# Reading a minibinder interface on Tse2

Let's begin with the surface that the binder covered. On our target, a Tse2 ADP-ribosyltransferase toxin domain-containing protein from Pseudomonadota, it was a stretch of strands and loops where lysines, arginines and asparagines lay alongside aromatic rings and prolines.

Target sequence: MTATVLKDVLLSKNQIEKYFDGQVPINLWRAMNVKANKEPFEFVEEPYMLSNGRPRPADIKIENVGKEKWVKVKERPRGLSTFDKPGLPKGKNWEYFRIPKGTTLPYGLAIVKDEYNSRFDATHYTIAPAFDMPLWRFKMLLNSLAQDLIKEAV

Starting minibinder, 73 residues: SALEALDKFIEYFLDNYFDDFINGEGEAGDLAYVLSLLEEFLEANGVSADDYDDLKEKFLDAMDEMEEFFLGR

Predicted complex (target, then binder):
């Protein structure tokens, strides 16, 4: 079984300029919904139905490989959302954590620059697995990155 | 204009209801209620009822776009 490498996927799409590893390229902000989560890098592993019947898809592709769950790299970057502007999304149930520019990205994590949104004057960035890996490893890398987060007052 | 009123409502909705909306909670978890709030806002801002269906559709499109942006889809 051949592991998929995110950098190769983006290179094949002529989008390598959107790919960052090694260091966080700019200040990024991670929002945590305090009603749903206790830690800033928690993410939805399994799709579920919201109480109002709307679907909530998983944040990342997870497949079973034997007895082990793996996060899988896909043609569209999947992962954890960050923004190049603090305070997004706006709301009373959000806490915001800054990932300083220059922070070491552990080997196996990448950041992908996504679309700019003019309504919010901000760009979405995805923290993603750089290649297919066991889910436990991906969580371990996120926990390592989380040690460098700075909780910001709103 | 009608579009200006819609944009004002979207900002109001983002400030007050969006987190409940995306979590499917509270009054904002009820889409029919949310659309009734939009309609009341449009009426208060003098928007013709002839425009309501179009503006509701534009509002729903904007909500989908914002969900995609904030949730990374």

The binder met this surface with helix 1, the loop after it, helix 3 and its tail. Each variant was built on the best design so far, the template, and compared with it. All the structures and binding effects came from computation, and none from measurement.

## 1. D7->V/D19->H/I22->Y/M66->Y

The first variant combined D7->V/D19->H/I22->Y/M66->Y, and its predicted affinity was lower. V7 gave up a salt bridge to target R119, and H19 traded target N93 and W94 for N33. Y22 stayed peripheral, while Y66 added target R119 to its contact with F120. Binder E25 also lost its salt bridge to target K35. The missing charge pairs may have mattered, but no single mutation could be blamed.

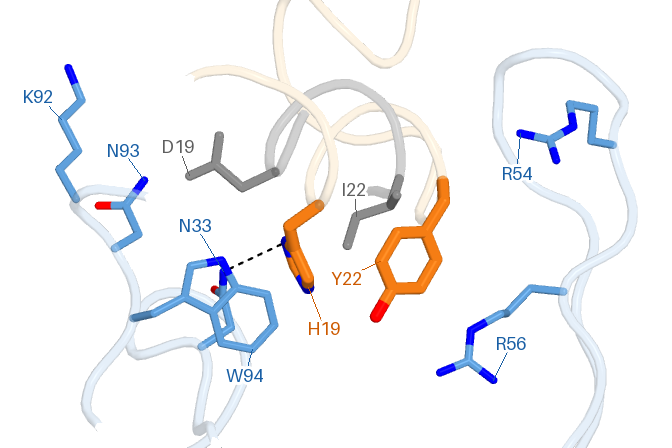
D19->H and I22->Y near target N33, R54, N93 and W94, with old side chains in gray, new ones in orange and target residues in blue. Here and below, any dashes link polar atoms that lie close in one sampled model; the discussion ignores those that don't recur across predictions.

## 2. F69->R

In helix 3, F69->R had a strongly negative predicted effect. The phenylalanine had nestled among target F83, N117, F120, A122, T123 and H124. With arginine, no reliable pose emerged. Presumably a charged group was costly to bury in such aromatic surroundings.

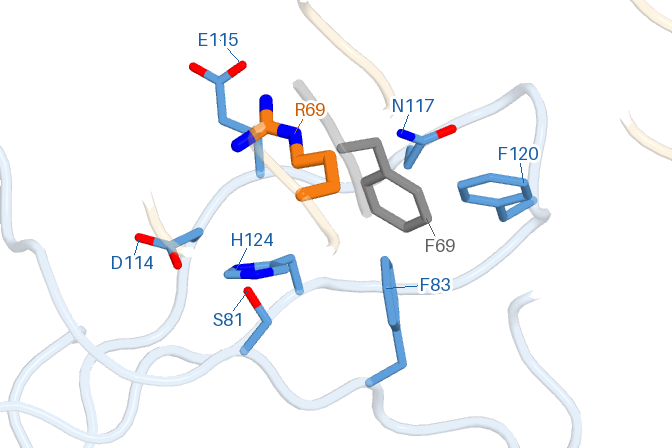
F69->R among target F83, E115, F120 and H124.

## 3. F69->Y

At the same position, F69->Y underperformed in silico. Tyrosine kept the ring that had lain against target F83, F120 and H124, yet the variant could not be placed with confidence. Perhaps the added hydroxyl found no partner to repay it for leaving water.

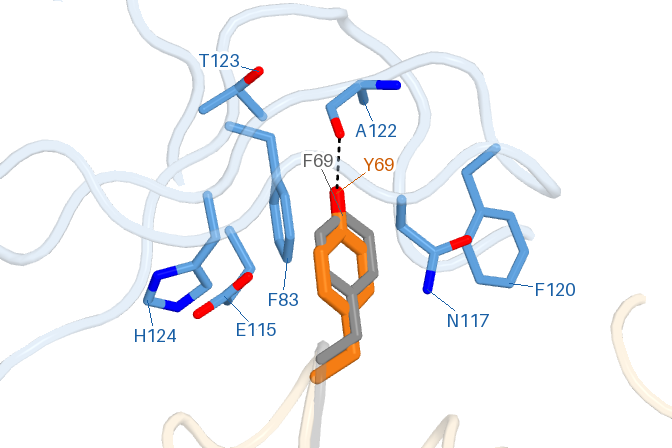
F69->Y with target F83, F120, A122 and H124.

## 4. F70->Y

One residue along, F70->Y left predicted affinity about the same. Y70 kept the backbone hydrogen bond to target S81 and the packing against F83, P89 and F120, though not L88. This site apparently accommodated a hydroxyl more readily than its neighbor did. Like every tie here, this one left the template in place.

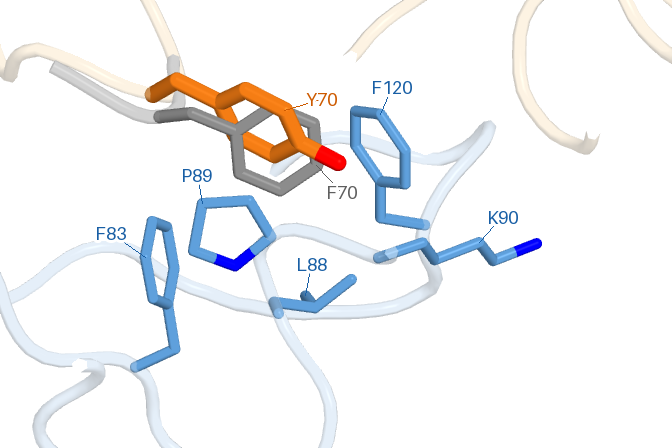
F70->Y beside target F83, L88, P89 and F120.

## 5. F69->Q

With F69->Q, predicted affinity was lower. The pose was too uncertain to assign new contacts, but a flexible, polar amide was probably a poor substitute for a ring seated against target F83 and F120.

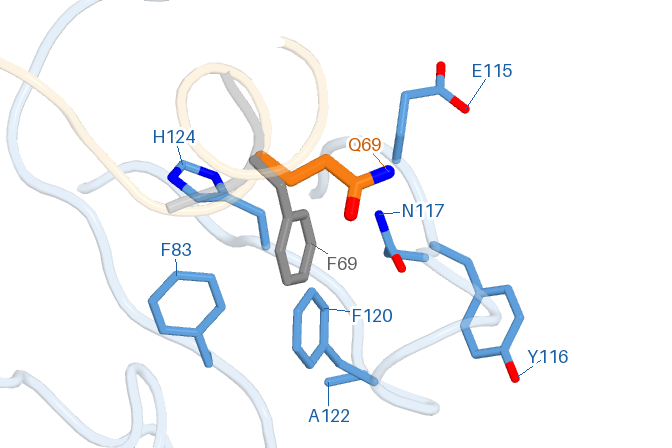
F69->Q, overlaid on the template's pose, near target F83, N117, F120 and H124.

## 6. N23->F

Over in helix 1, N23->F made no appreciable difference in silico. The asparagine had only grazed target N33 and L50, whereas the phenylalanine rested against target N33 and W94. Notice that extra contact brought no predicted gain, and the contacts did not reveal why.

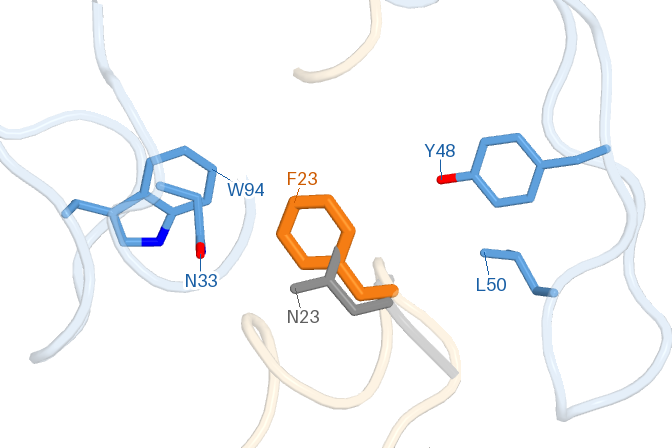
N23->F near target N33, Y48, L50 and W94.

## 7. F21->Y

The predicted effect of F21->Y, also in helix 1, was neutral. The backbone hydrogen bond to target R54 survived, although packing against that arginine did not. Meanwhile binder E11 gained a salt bridge to target R119, possibly offsetting the loss.

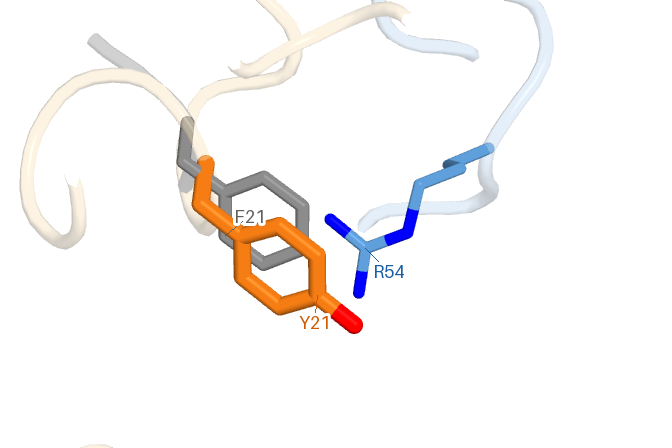
F21->Y next to target R54.

## 8. D15->N

D15->N performed about as well as the template in silico. This helix 1 aspartate had leaned on target K90 and formed a salt bridge with it. Asparagine offered a hydrogen bond instead, so the charge seemed dispensable here.

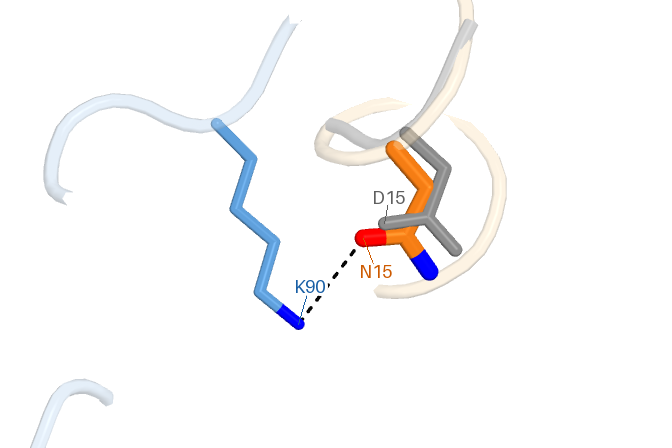
D15->N facing target K90.

## 9. E25->D/F70->Y/G72->Y/R73->M

Together, E25->D/F70->Y/G72->Y/R73->M had a negative predicted effect. In the binder's loop, D25 preserved the salt bridge to target K35, while in helix 3, Y70 again let go of target L88. In the tail, Y72 exchanged a backbone hydrogen bond to target S81 for packing against P57. M73 left target R56 and P57 for D114, E115 and H124. Since F70->Y alone had been neutral, the cost probably came from the other mutations or from their combination.

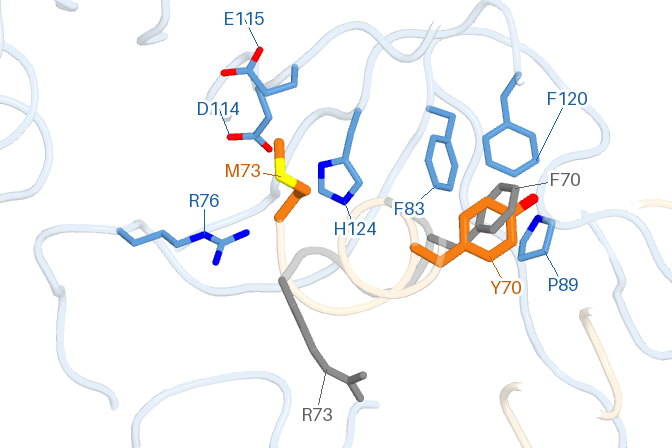
F70->Y and R73->M with target F83, P89, D114, E115 and H124.

## 10. F69->N

Back in helix 3, F69->N gave much lower predicted affinity. No trustworthy binding geometry was found. Short and polar, asparagine likely could not replace the broad nonpolar face that phenylalanine had presented to target F83, F120 and H124.

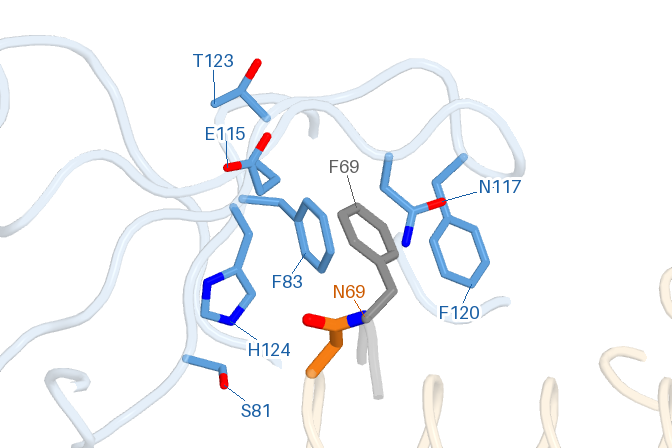
F69->N amid target F83, N117, F120 and H124.

## 11. A5->V

A5->V was essentially neutral in silico. Neither side chain at this helix 1 position made lasting contact with the target, so the extra bulk presumably had little to act on.

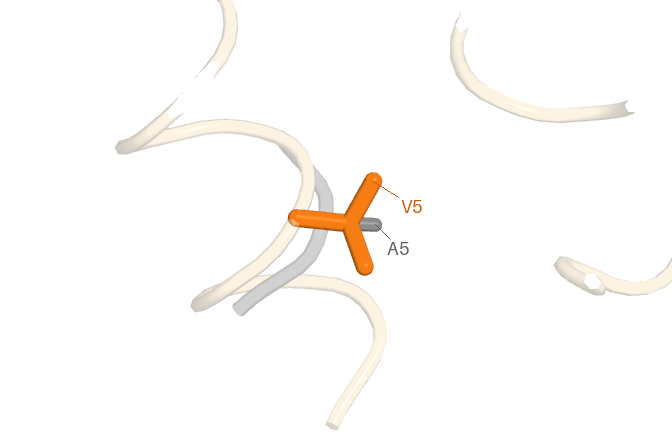
A5->V, with no target residue close enough to be drawn.

## 12. E65->D

Shortening a helix 3 side chain with E65->D left predicted affinity roughly level. Glutamate had merely brushed target N117, and aspartate formed a hydrogen bond with it. That bond may simply have replaced a comparable one to water.

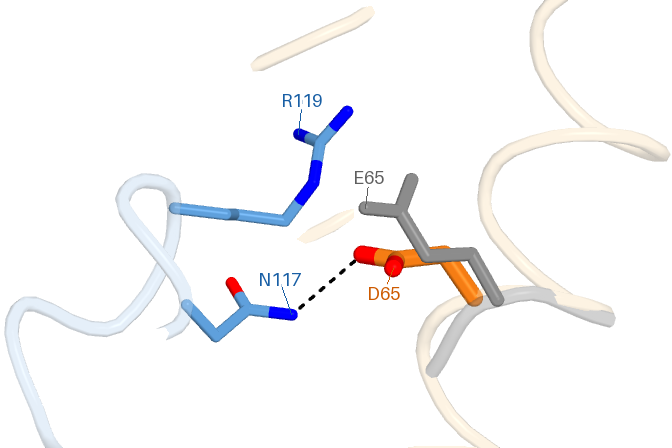
E65->D near target N117 and R119.

## 13. D15->A

The D15->A variant roughly matched the template in silico. Alanine lost both the salt bridge and the packing with target K90, and found no steady replacement. Taken with the asparagine variant, this suggested that binder D15 contributed little, however attractive its charge pair looked.

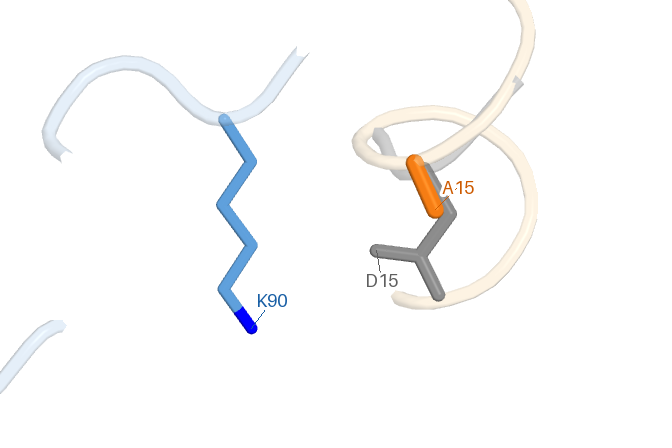
D15->A alongside target K90.

## 14. G72->K

In the tail, G72->K produced no clear change in predicted affinity. The backbone hydrogen bond to target S81 gave way to packing against P57, and binder E68 picked up a salt bridge to target R76. This end of the binder seemed able to swap contacts at little cost.

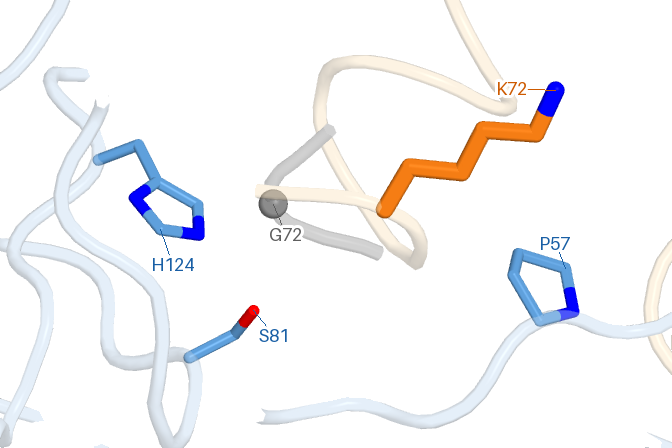
G72->K with target P57, S81 and H124.

## 15. L14->Y

L14->Y, in helix 1, outperformed the template in silico and took its place. Leucine had rested against target F120. Tyrosine kept that contact, lay against target K90 and formed a hydrogen bond to the K90 backbone, while binder D15 stopped packing there. The likely advantage was reach: a ring to cover nonpolar surface, tipped with a hydroxyl that could engage the target loop.

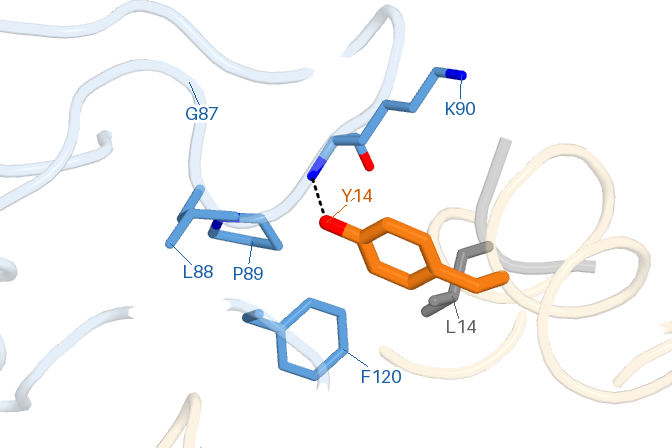
L14->Y near target L88, P89, K90 and F120.

## 16. F69->I

On the template carrying Y14, F69->I underperformed by a wide margin in silico. Isoleucine still touched target F83 and H124 and gained a backbone hydrogen bond to S81, but it lost N117, F120 and A122. Being hydrophobic was apparently not enough, since a small, branched side chain could not span the site as a flat ring had.

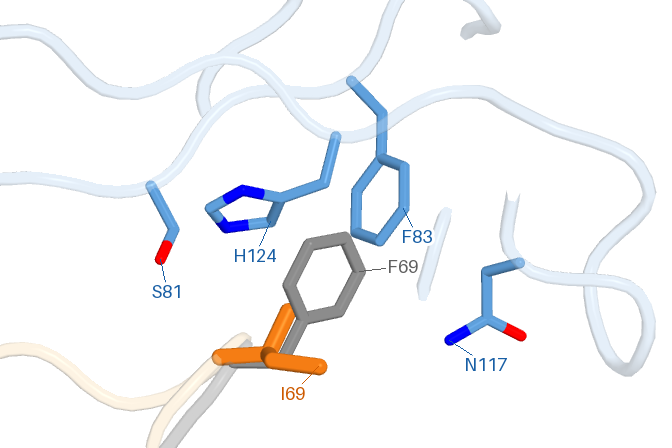
F69->I near target S81, F83, N117 and H124, with the old binder overlaid on the new pose.

## 17. D19->E

With D19->E in helix 1, predicted affinity was higher, and this variant became the template. Aspartate had touched target G91 and formed hydrogen bonds to N93 and W94. Glutamate retained G91 and N93 and released W94, adding hydrogen bonds to target N33 and the backbone of K92 and N93. Its extra methylene plausibly brought the carboxylate into a better position against that loop.

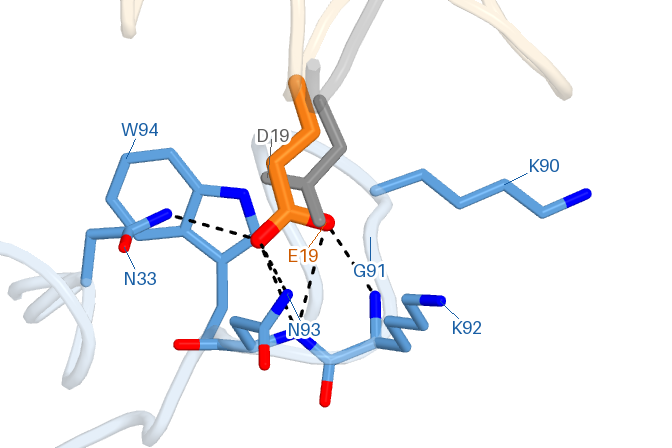
D19->E among target N33, G91, K92, N93 and W94.

## 18. E11->D/E19->D/E67->I/F69->W

For E11->D/E19->D/E67->I/F69->W, the predicted effect was positive, and the whole set was carried forward. In helix 1, D11 formed a salt bridge to target R119 where E11 had made no steady contact. Position 19 returned to aspartate, keeping the bonds to the target's K92 and N93 backbone and trading N33 for W94.

In helix 3, I67 surrendered a salt bridge to target R54 and only skimmed the surface. W69 preserved the phenylalanine's packing and added a backbone hydrogen bond to target H124. A broad indole plausibly suited that aromatic site, but because the mutations arrived together, none could take the credit alone.

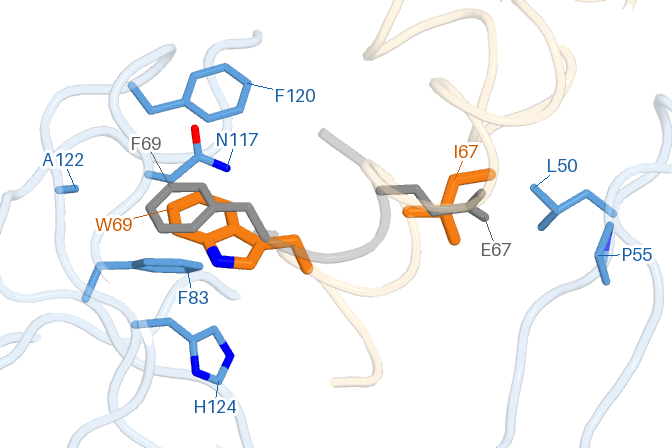
F69->W and E67->I with target L50, P55, F83, F120 and H124.

## The resulting complex

That variant was the overall best, with far higher predicted affinity than the start. Its net mutations were E11->D/L14->Y/E67->I/F69->W.

Final sequence: SALEALDKFIDYFYDNYFDDFINGEGEAGDLAYVLSLLEEFLEANGVSADDYDDLKEKFLDAMDEMIEWFLGR

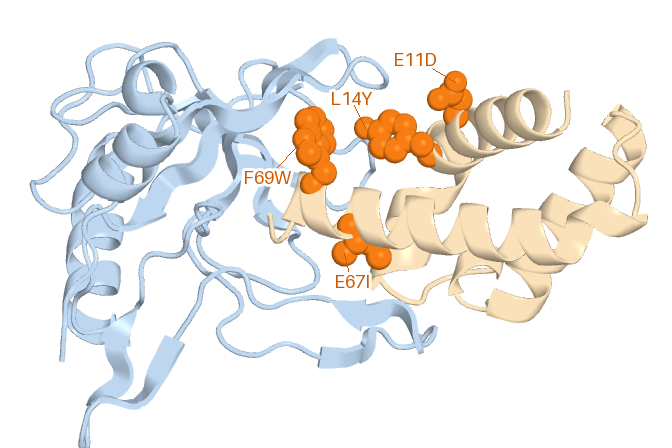
The whole final complex, with the target in pale blue, the binder in pale orange and side chains that differ from the start as orange spheres.

## What this target wanted from a binder

So what did the predictions favor? Above all, they favored a broad, largely nonpolar aromatic at binder position 69, against target F83, F120 and H124. Phenylalanine served, as did tryptophan within the final combination. Next door, position 70 accepted either phenylalanine or tyrosine.

Along helix 1, they favored side chains that reached the backbone of the target loop from K90 to N93. That meant tyrosine at 14 and an acid at 19, where glutamate did better as a single mutation but aspartate appeared in the best design. Around these, binder D7 and D11 paired with target R119, binder D20 with target K92, and binder E25 with target K35, although none of those pairs was tested in isolation. Binder positions 5, 15, 21, 23, 65 and 72 tolerated the single mutations tried.

The clearest things to avoid were at position 69. Tyrosine and glutamine lowered predicted affinity there, and arginine, asparagine and isoleucine lowered it sharply.